The target is acetylglutamate kinase from Bacillales: MRDVPNRYQGLPPRSAEMLYQIVRKFYRGAVSHFDVIQERKAEVLAAANPCRMSQDDTSLRQAIKTLFLEFHFYTTCWLQMELALYRLARKDERLAQVHEAFQPEWKKHLDVRERLEKTDACVDEQFQQDASAWKIAEQDAYRFGDMIFTVDERSLQALHDFYQAIETARKSG

The starting design is a 78-residue minibinder: SSLIKITVEDVKRLMREALKEAGLSESYLNEYEERELKEMAVMFMFWLAYKGISPEDVDLSVFERFYNFMMYEDFDEQ

Predicted structure:
């Protein structure tokens, strides 16, 4: 067998260390994207007042769409962390315990991400309820089916706790 | 204009081509479950948008760049 360097350094099979690198990469991606999301939220709030006063929702719809594209990337980072952890967990009970313990958090983010594959439908949902979209924006509590979701300090703290639990389990012996 | 989507089958095909070119067994695709391949396709679409690459222009070379991004690069290094 020829020992030729693979152009895809890291093709399967993936080592545990490579899987931890993936966890770390997407954790940092999610953390760095948090500030972008807060900027998009400010733009949504700025667009909410004209919608409230004039009932023209065009700029609010566009601002929410932009915010939801950012939500989609953030929740994809959660999913990529969970997928790497899932693989690690198959061969390490400590990581399996972390995966199970954080299921309410990673499942919520993954379920929101799945809906966000149809971003325009998610945006429309904010305008079809008995509460107007500008109230939803002011409450920072967006509807994704029967879920209420936003990316705020609580979501970010859950992300930090998730990552820290993975790192603690990795280092424990 | 319509958006061409990267599918799980596109990812599988590109992975097989990459494995073949590297001289590795196609059976290494068995490491991946369908859910993982679906999410790789989603991430590929995000990365293509980030790089300004149309899905219509995707080939093995573009996929190799994406795969290296996934494994070795930071989001800010592109």
């Amino acid at each position: 067998m020829r020992d030729v360097p693979n152009r895809y350094q890291g093709l399967p099979p993936r080592s545990a260390e490579m899987l931890y690198q993936i966890v770390r990469k997407f954790y940092r991606g999610a953390v760095s994207h948090f500030d972008v999301i807060q900027e998009r939220k400010a733009e949504v709030l700025a667009a909410a007042n004209p919608c409230r006063m004039s009932q023209d929702d065009t700029s609010l719809r566009q601002a929410i769409k932009t915010l939801f594209l950012e939500f989609h990337f953030y929740t994809t980072c959660w999913l990529q962390m969970e997928l790497a952890l899932y693989r690690l967990a198959r061969k390490d009970e400590r990581l399996a315990q972390v995966h199970e313990a954080f299921q309410p958090e990673w499942k919520k983010h993954l379920d929101v991400r799945e809906r966000l594959e149809k971003t325009d439908a998610c945006v429309d949902e904010q305008f079809q309820q008995d509460a107007s979209a500008w109230k939803i924006a002011e409450q920072d509590a967006y509807r994704f089916g029967d879920m209420i979701f936003t990316v705020d300090e609580r979501s970010l703290q859950a992300l930090h706790d998730f990552y820290q639990a993975i790192e603690t389990a990795r280092k424990s012996g | 204009s319509s958006l061409i989507k990267i599918t799980v089958e596109d990812v599988k095909r590109l992975m097989r081509e990459a494995l073949k070119e590297a001289g590795l067994s196609e059976s290494y695709l068995n490491e991946y479950e369908e859910r993982e391949l679906k999410e790789m396709a989603v991430m590929f679409m995000f990365w293509l948008a980030y790089k300004g690459i149309s899905p219509e222009d995707v080939d093995l070379s573009v996929f190799e760049r994406f795969y290296n991004f996934m494994m070795y690069e930071d989001f800010d290094e592109q």

The site combines a target loop, Asn6 to Arg14, with neighbouring helices. These offer nonpolar side chains such as Ile22, Phe26 and Phe73, and charged ones such as Arg87, Arg90 and Arg113. Every structure and binding outcome here is computed rather than measured.

Does S1M+E33D+D76E improve recognition of the target? Binder Ser1 and Asp76 lie in loops without lasting contacts, while loop residue Glu33 packs against and hydrogen-bonds to target Tyr86 and forms a salt bridge with Arg90.

Yes, predicted recognition improves, and all three mutations carry forward. Binder Asp33 keeps those interactions, Glu76 grazes target Ser32, and binder Met1 remains unengaged. Binder Glu36 also settles against target Tyr86. The shorter acid may fit this basic patch better, but no single mutation can take the credit.

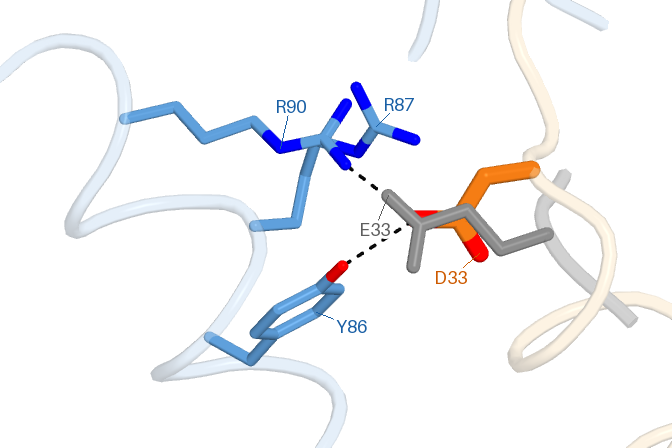
E33D beside target Tyr86, Arg87 and Arg90, with the old side chain gray, the new one orange and target residues blue. Only one of the repeated predictions is pictured each time, with dashes for its possible hydrogen bonds; the description keeps to bonds found in a majority of the models.

Before M71K goes on an order sheet, does it hurt binding? Met71, in the binder's fourth helix, rests against target Ile22.

Yes, predicted binding suffers badly, so methionine stays. No reliable bound arrangement emerges, though a plausible cause is the cost of placing a charge against a nonpolar surface.

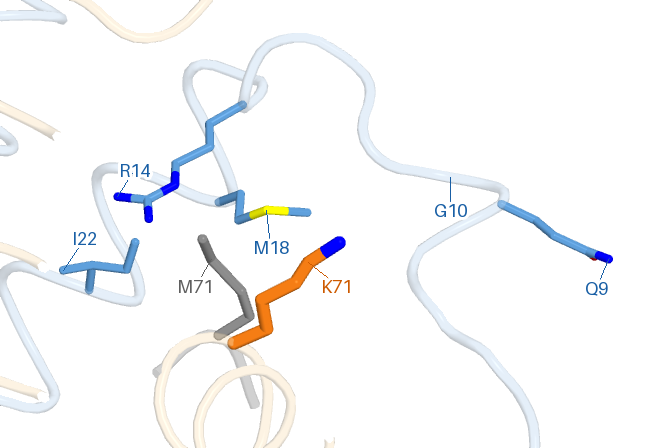
M71K near target Gly10, Met18 and Ile22.

Would V42A disrupt binding? Val42, in the binder's third helix, only brushes target Arg113 and Glu117.

No, it enhances modelled binding and joins the best design so far. Ala42 just reaches target Glu117. Elsewhere, binder Glu21 gains a hydrogen bond to target Tyr8, while binder Asp74 loses its salt bridge to target Arg28. Alanine favors helices and may sit more easily beside charged neighbours.

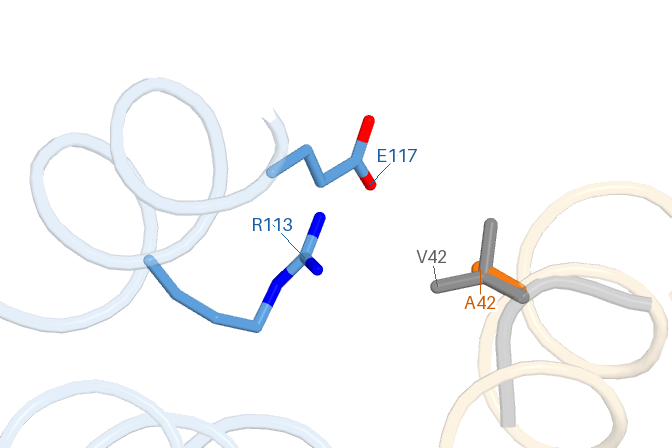
V42A beside target Arg113 and Glu117.

Which way, if any, does binding move with E31Y? Glu31, in the binder's second helix, lies against target Pro12 and Pro13, and its backbone hydrogen-bonds to Arg87.

There is no clear predicted change, and Glu31 stays. Tyrosine keeps those contacts, packs against target Arg87 and hydrogen-bonds to the Arg14 backbone. However, binder Tyr32 and Glu36 lose their contacts with target Arg14, so gains and losses may cancel.

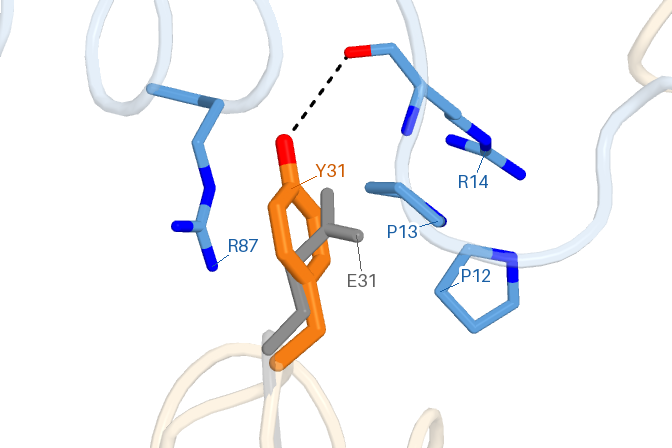
E31Y with target Pro12, Pro13, Arg14 and Arg87.

Does D33W+M43V+M71L confer better recognition? Binder Asp33 engages target Tyr86 and Arg90. In the binder's helices, Met43 touches target Phe26, Thr76 and Gln80, and Met71 touches target Gly10, Met18 and Ile22.

No, predicted recognition worsens sharply, and the design is dropped. The binder cannot be placed with confidence. Losing the acid or shortening either methionine could be responsible, but their effects cannot be separated here.

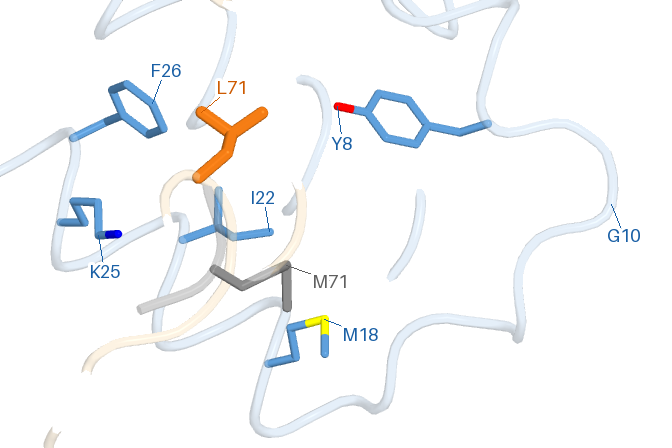
M71L among target Gly10, Met18, Ile22 and Phe26.

Does L19F hurt binding? Leu19, in the binder's first helix, sits against target Leu11.

Yes, modelled binding suffers, and leucine remains. Phenylalanine reaches both target Leu11 and Pro12, but binder Met15 and Ala18 lose touch with that leucine, and binder Glu31 with target Pro13. The larger ring probably displaces its neighbours.

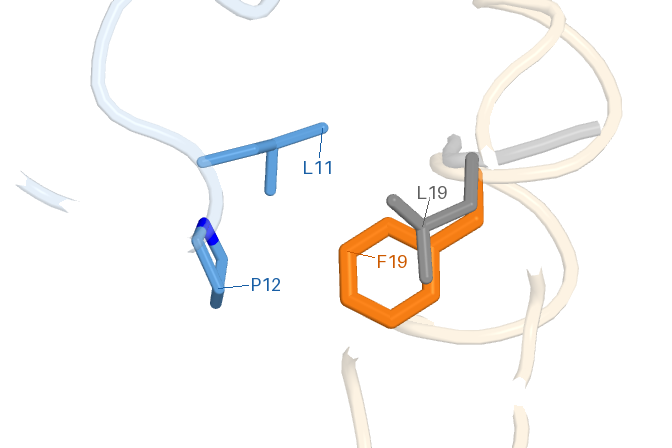
L19F beside target Leu11 and Pro12.

Would Y28E+Y32W+F75D disrupt binding? Tyr28, in the binder's second helix, covers target Pro12 and Pro13. In the binder's loops, Tyr32 meets target Pro12 and Arg14, and Phe75 nestles among target Lys25, Phe26, Gly29 and Phe73.

Yes, binding is predicted to weaken, so none is kept. Of those target partners, Glu28 retains only Pro13, Trp32 only Arg14, and Asp75 none. Trading aromatic rings for acids likely sacrifices nonpolar packing, although the blame cannot be divided among the mutations.

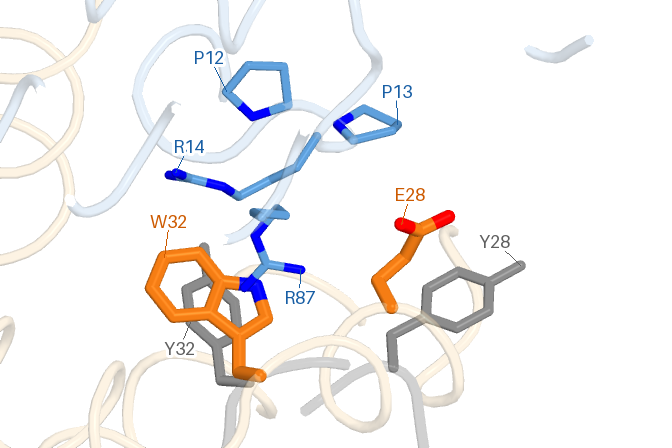
Y32W and Y28E with target Pro12, Pro13, Arg14 and Arg87.

In which direction, if either, does M70Y take binding? Met70, in the binder's fourth helix, leans on target Phe26.

Steeply downward in the prediction, so Met70 stays. Tyrosine still touches target Phe26 and adds packing and a hydrogen bond with Gln80. Elsewhere, alongside some gains, binder Asp33 and Glu36 stop packing against target Tyr86, and binder Met15 leaves target Leu11. The rigid ring may shift the binder, but these contacts do not explain so large a drop.

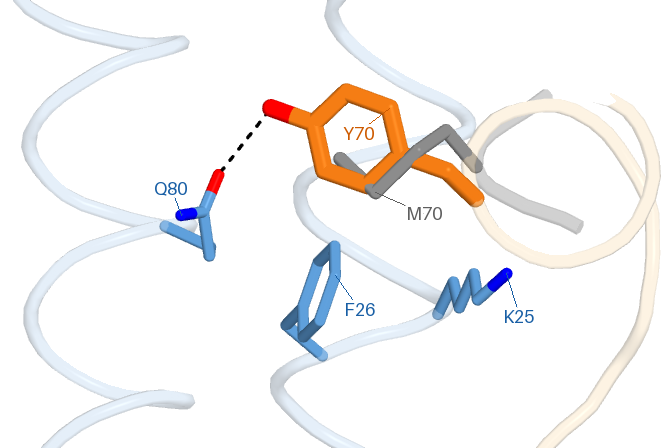
M70Y near target Lys25, Phe26 and Gln80.

Does D33H+R35E+E76L improve recognition? Binder Asp33 holds target Tyr86 and Arg90, Arg35 in the binder's third helix pairs with target Glu82, and binder Glu76 has no persistent partner.

No, computed recognition is far worse, and the mutations are discarded. Without a trustworthy complex, we can only infer a cause: the changes remove salt-bridging charges and may set an acid opposite target Glu82.

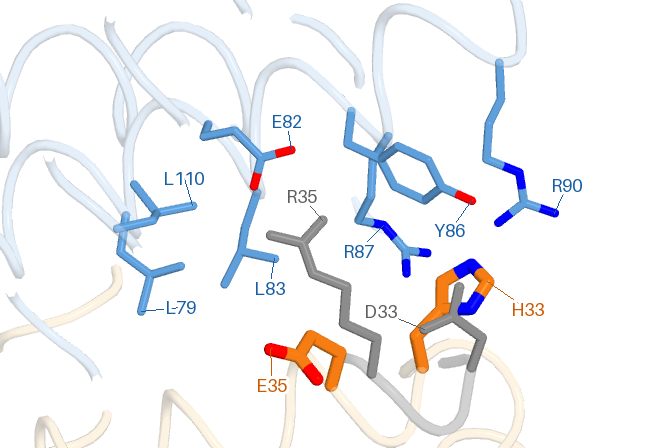
D33H and R35E with target Glu82, Tyr86, Arg87 and Arg90.

Before anyone orders E73G, does it hurt binding? Binder Glu73, in the loop after the fourth helix, hydrogen-bonds through its backbone to target Lys25.

No, it helps predicted binding greatly, giving a new best design so far. Glycine itself only skims target Lys25 and Phe26. Farther away, binder Asp33 gains a salt bridge to target Arg87 and binder Met43 reaches target Leu79, though some other contacts lapse. Glycine permits backbone angles that other residues resist, which may let the binder seat itself better.

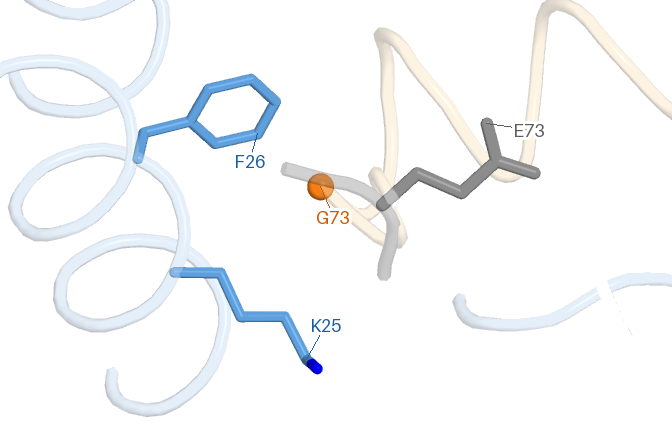
E73G near target Lys25 and Phe26, with the old binder laid onto the new pose.

Would E36Q+E39L+F75M disrupt binding? In the binder's third helix, Glu36 pairs with target Arg14 and Arg87 and touches Tyr86, while Glu39 pairs with target Arg113, touches Leu79 and lies near the like-charged Glu117. Binder Phe75 contacts target Phe26, Gly29 and Phe73.

Yes, modelled binding is severely disrupted, and the design is set aside. Its placement is too uncertain to read contacts from. Neutralizing acids that face arginines is a plausible cause, but losing the ring may also matter.

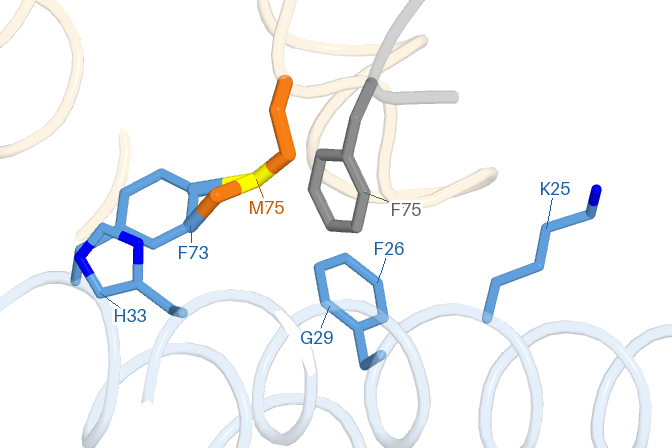
F75M among target Phe26, Gly29, His33 and Phe73.

What direction, if any, does binding take with D33Y? Binder Asp33 now hydrogen-bonds to target Tyr86 and bridges to Arg87 and Arg90.

Downward: predicted binding deteriorates greatly, and aspartate stays. No dependable complex is found. This lone mutation suggests that the target's arginines favor an acid over a bulky ring, consistent with the designs containing tryptophan or histidine here.

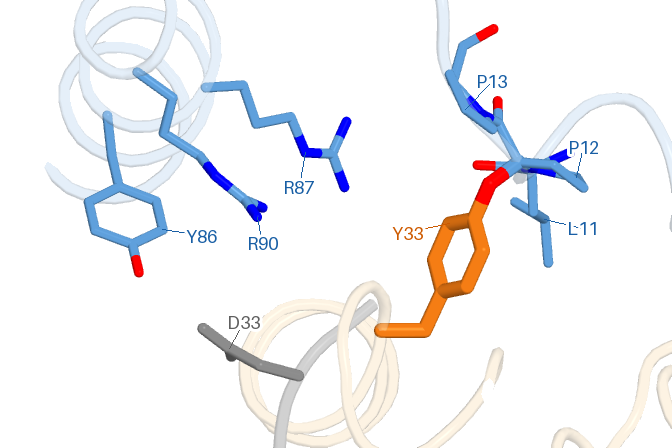
D33Y near target Tyr86, Arg87 and Arg90.

Does N68M confer improved recognition? Asn68, in the binder's fourth helix, hydrogen-bonds to the target backbone at Arg7 and Gln9.

No, predicted recognition worsens, so asparagine is retained. Methionine rests against target Arg7, and despite some new contacts elsewhere, binder Asp33 loses its bridge to target Arg87. Nonpolar contact apparently cannot replace the amide's hydrogen bonds to the loop.

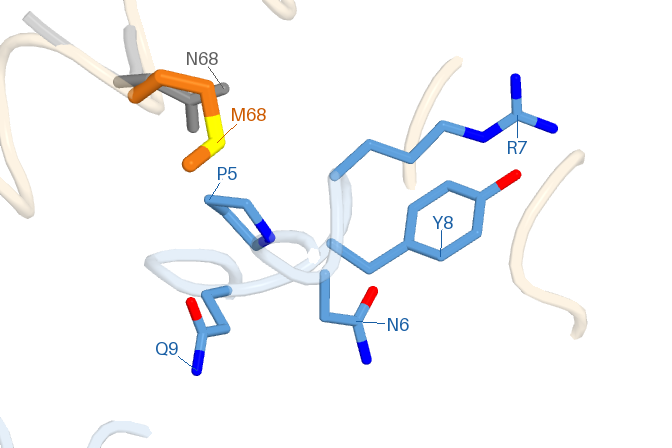
N68M beside target Arg7, Tyr8 and Gln9.

Is there a binding cost to F46L? Phe46, in the binder's third helix, lies against target Leu69, His72 and Phe73.

Yes, the predicted cost is large, and phenylalanine stays. Leucine reaches only target His72. Binder Tyr50 also loses target Phe73, and binder Asp33 its bridge to target Arg87. The broad ring seems to span a patch that leucine, though also hydrophobic, cannot cover.

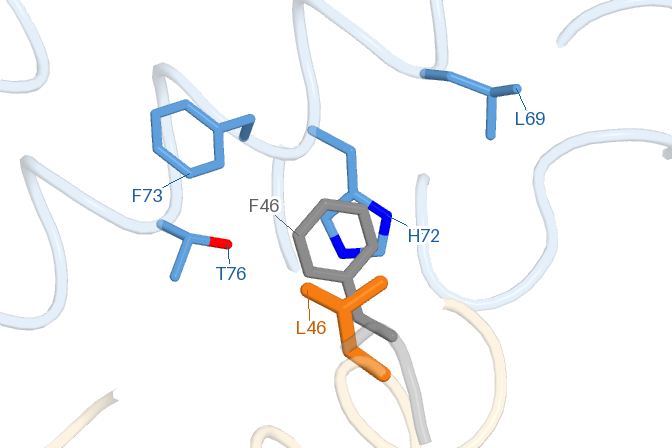
F46L with target Leu69, His72, Phe73 and Thr76.

Would G73I disrupt binding? Binder Gly73 makes only glancing contact with target Lys25 and Phe26.

Yes, computed binding falls sharply, so glycine remains. Isoleucine finds no stable partner, and the contacts with target Arg87 and Leu79 that arrived with glycine disappear. Since both glutamate and isoleucine fare much worse, this loop probably benefits from glycine's flexibility or small size.

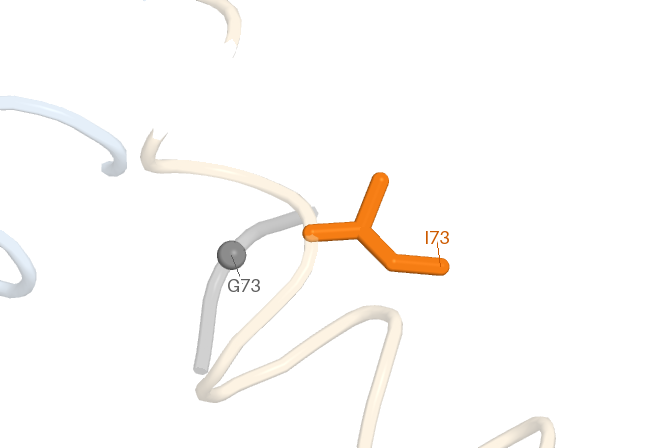
G73I, with the old binder laid onto the new pose and no target residue near enough to draw.

The best design overall carries S1M+E33D+V42A+E73G+D76E and is predicted, with a confidently modelled interface, to bind far better than the start: MSLIKITVEDVKRLMREALKEAGLSESYLNEYDERELKEMAAMFMFWLAYKGISPEDVDLSVFERFYNFMMYGDFEEQ

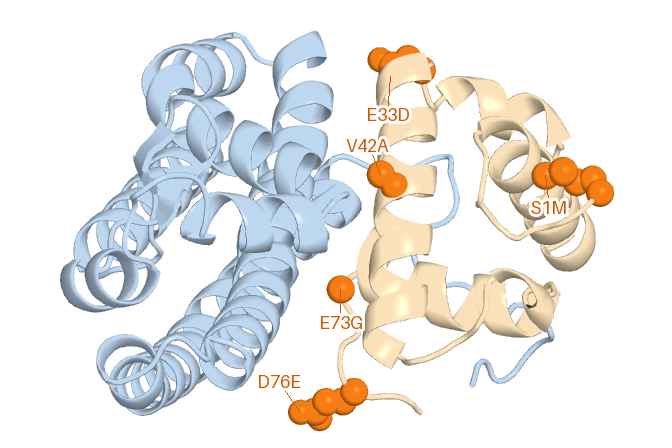
The whole final complex, with the target pale blue, the binder pale orange and side chains that differ from the start as orange spheres.

So what does this target want from a binder? The predictions favor an acid at binder position 33, facing target Tyr86, Arg87 and Arg90. They favor binder Phe46 across target Leu69, His72 and Phe73, binder Asn68 against the target loop's backbone, and methionines at binder positions 70 and 71. Small residues do best at binder positions 42 and 73: alanine and, especially, glycine. The binder's charged Arg35, Glu36 and Glu39 and aromatic Tyr28, Tyr32 and Phe75 also look worth keeping, though that evidence comes from combined mutations.

On the binder, the predictions argue against rings at 19, 33 and 70, lysine at 71, leucine in place of the ring at 46, a nonpolar replacement at 68, and bulk at 73.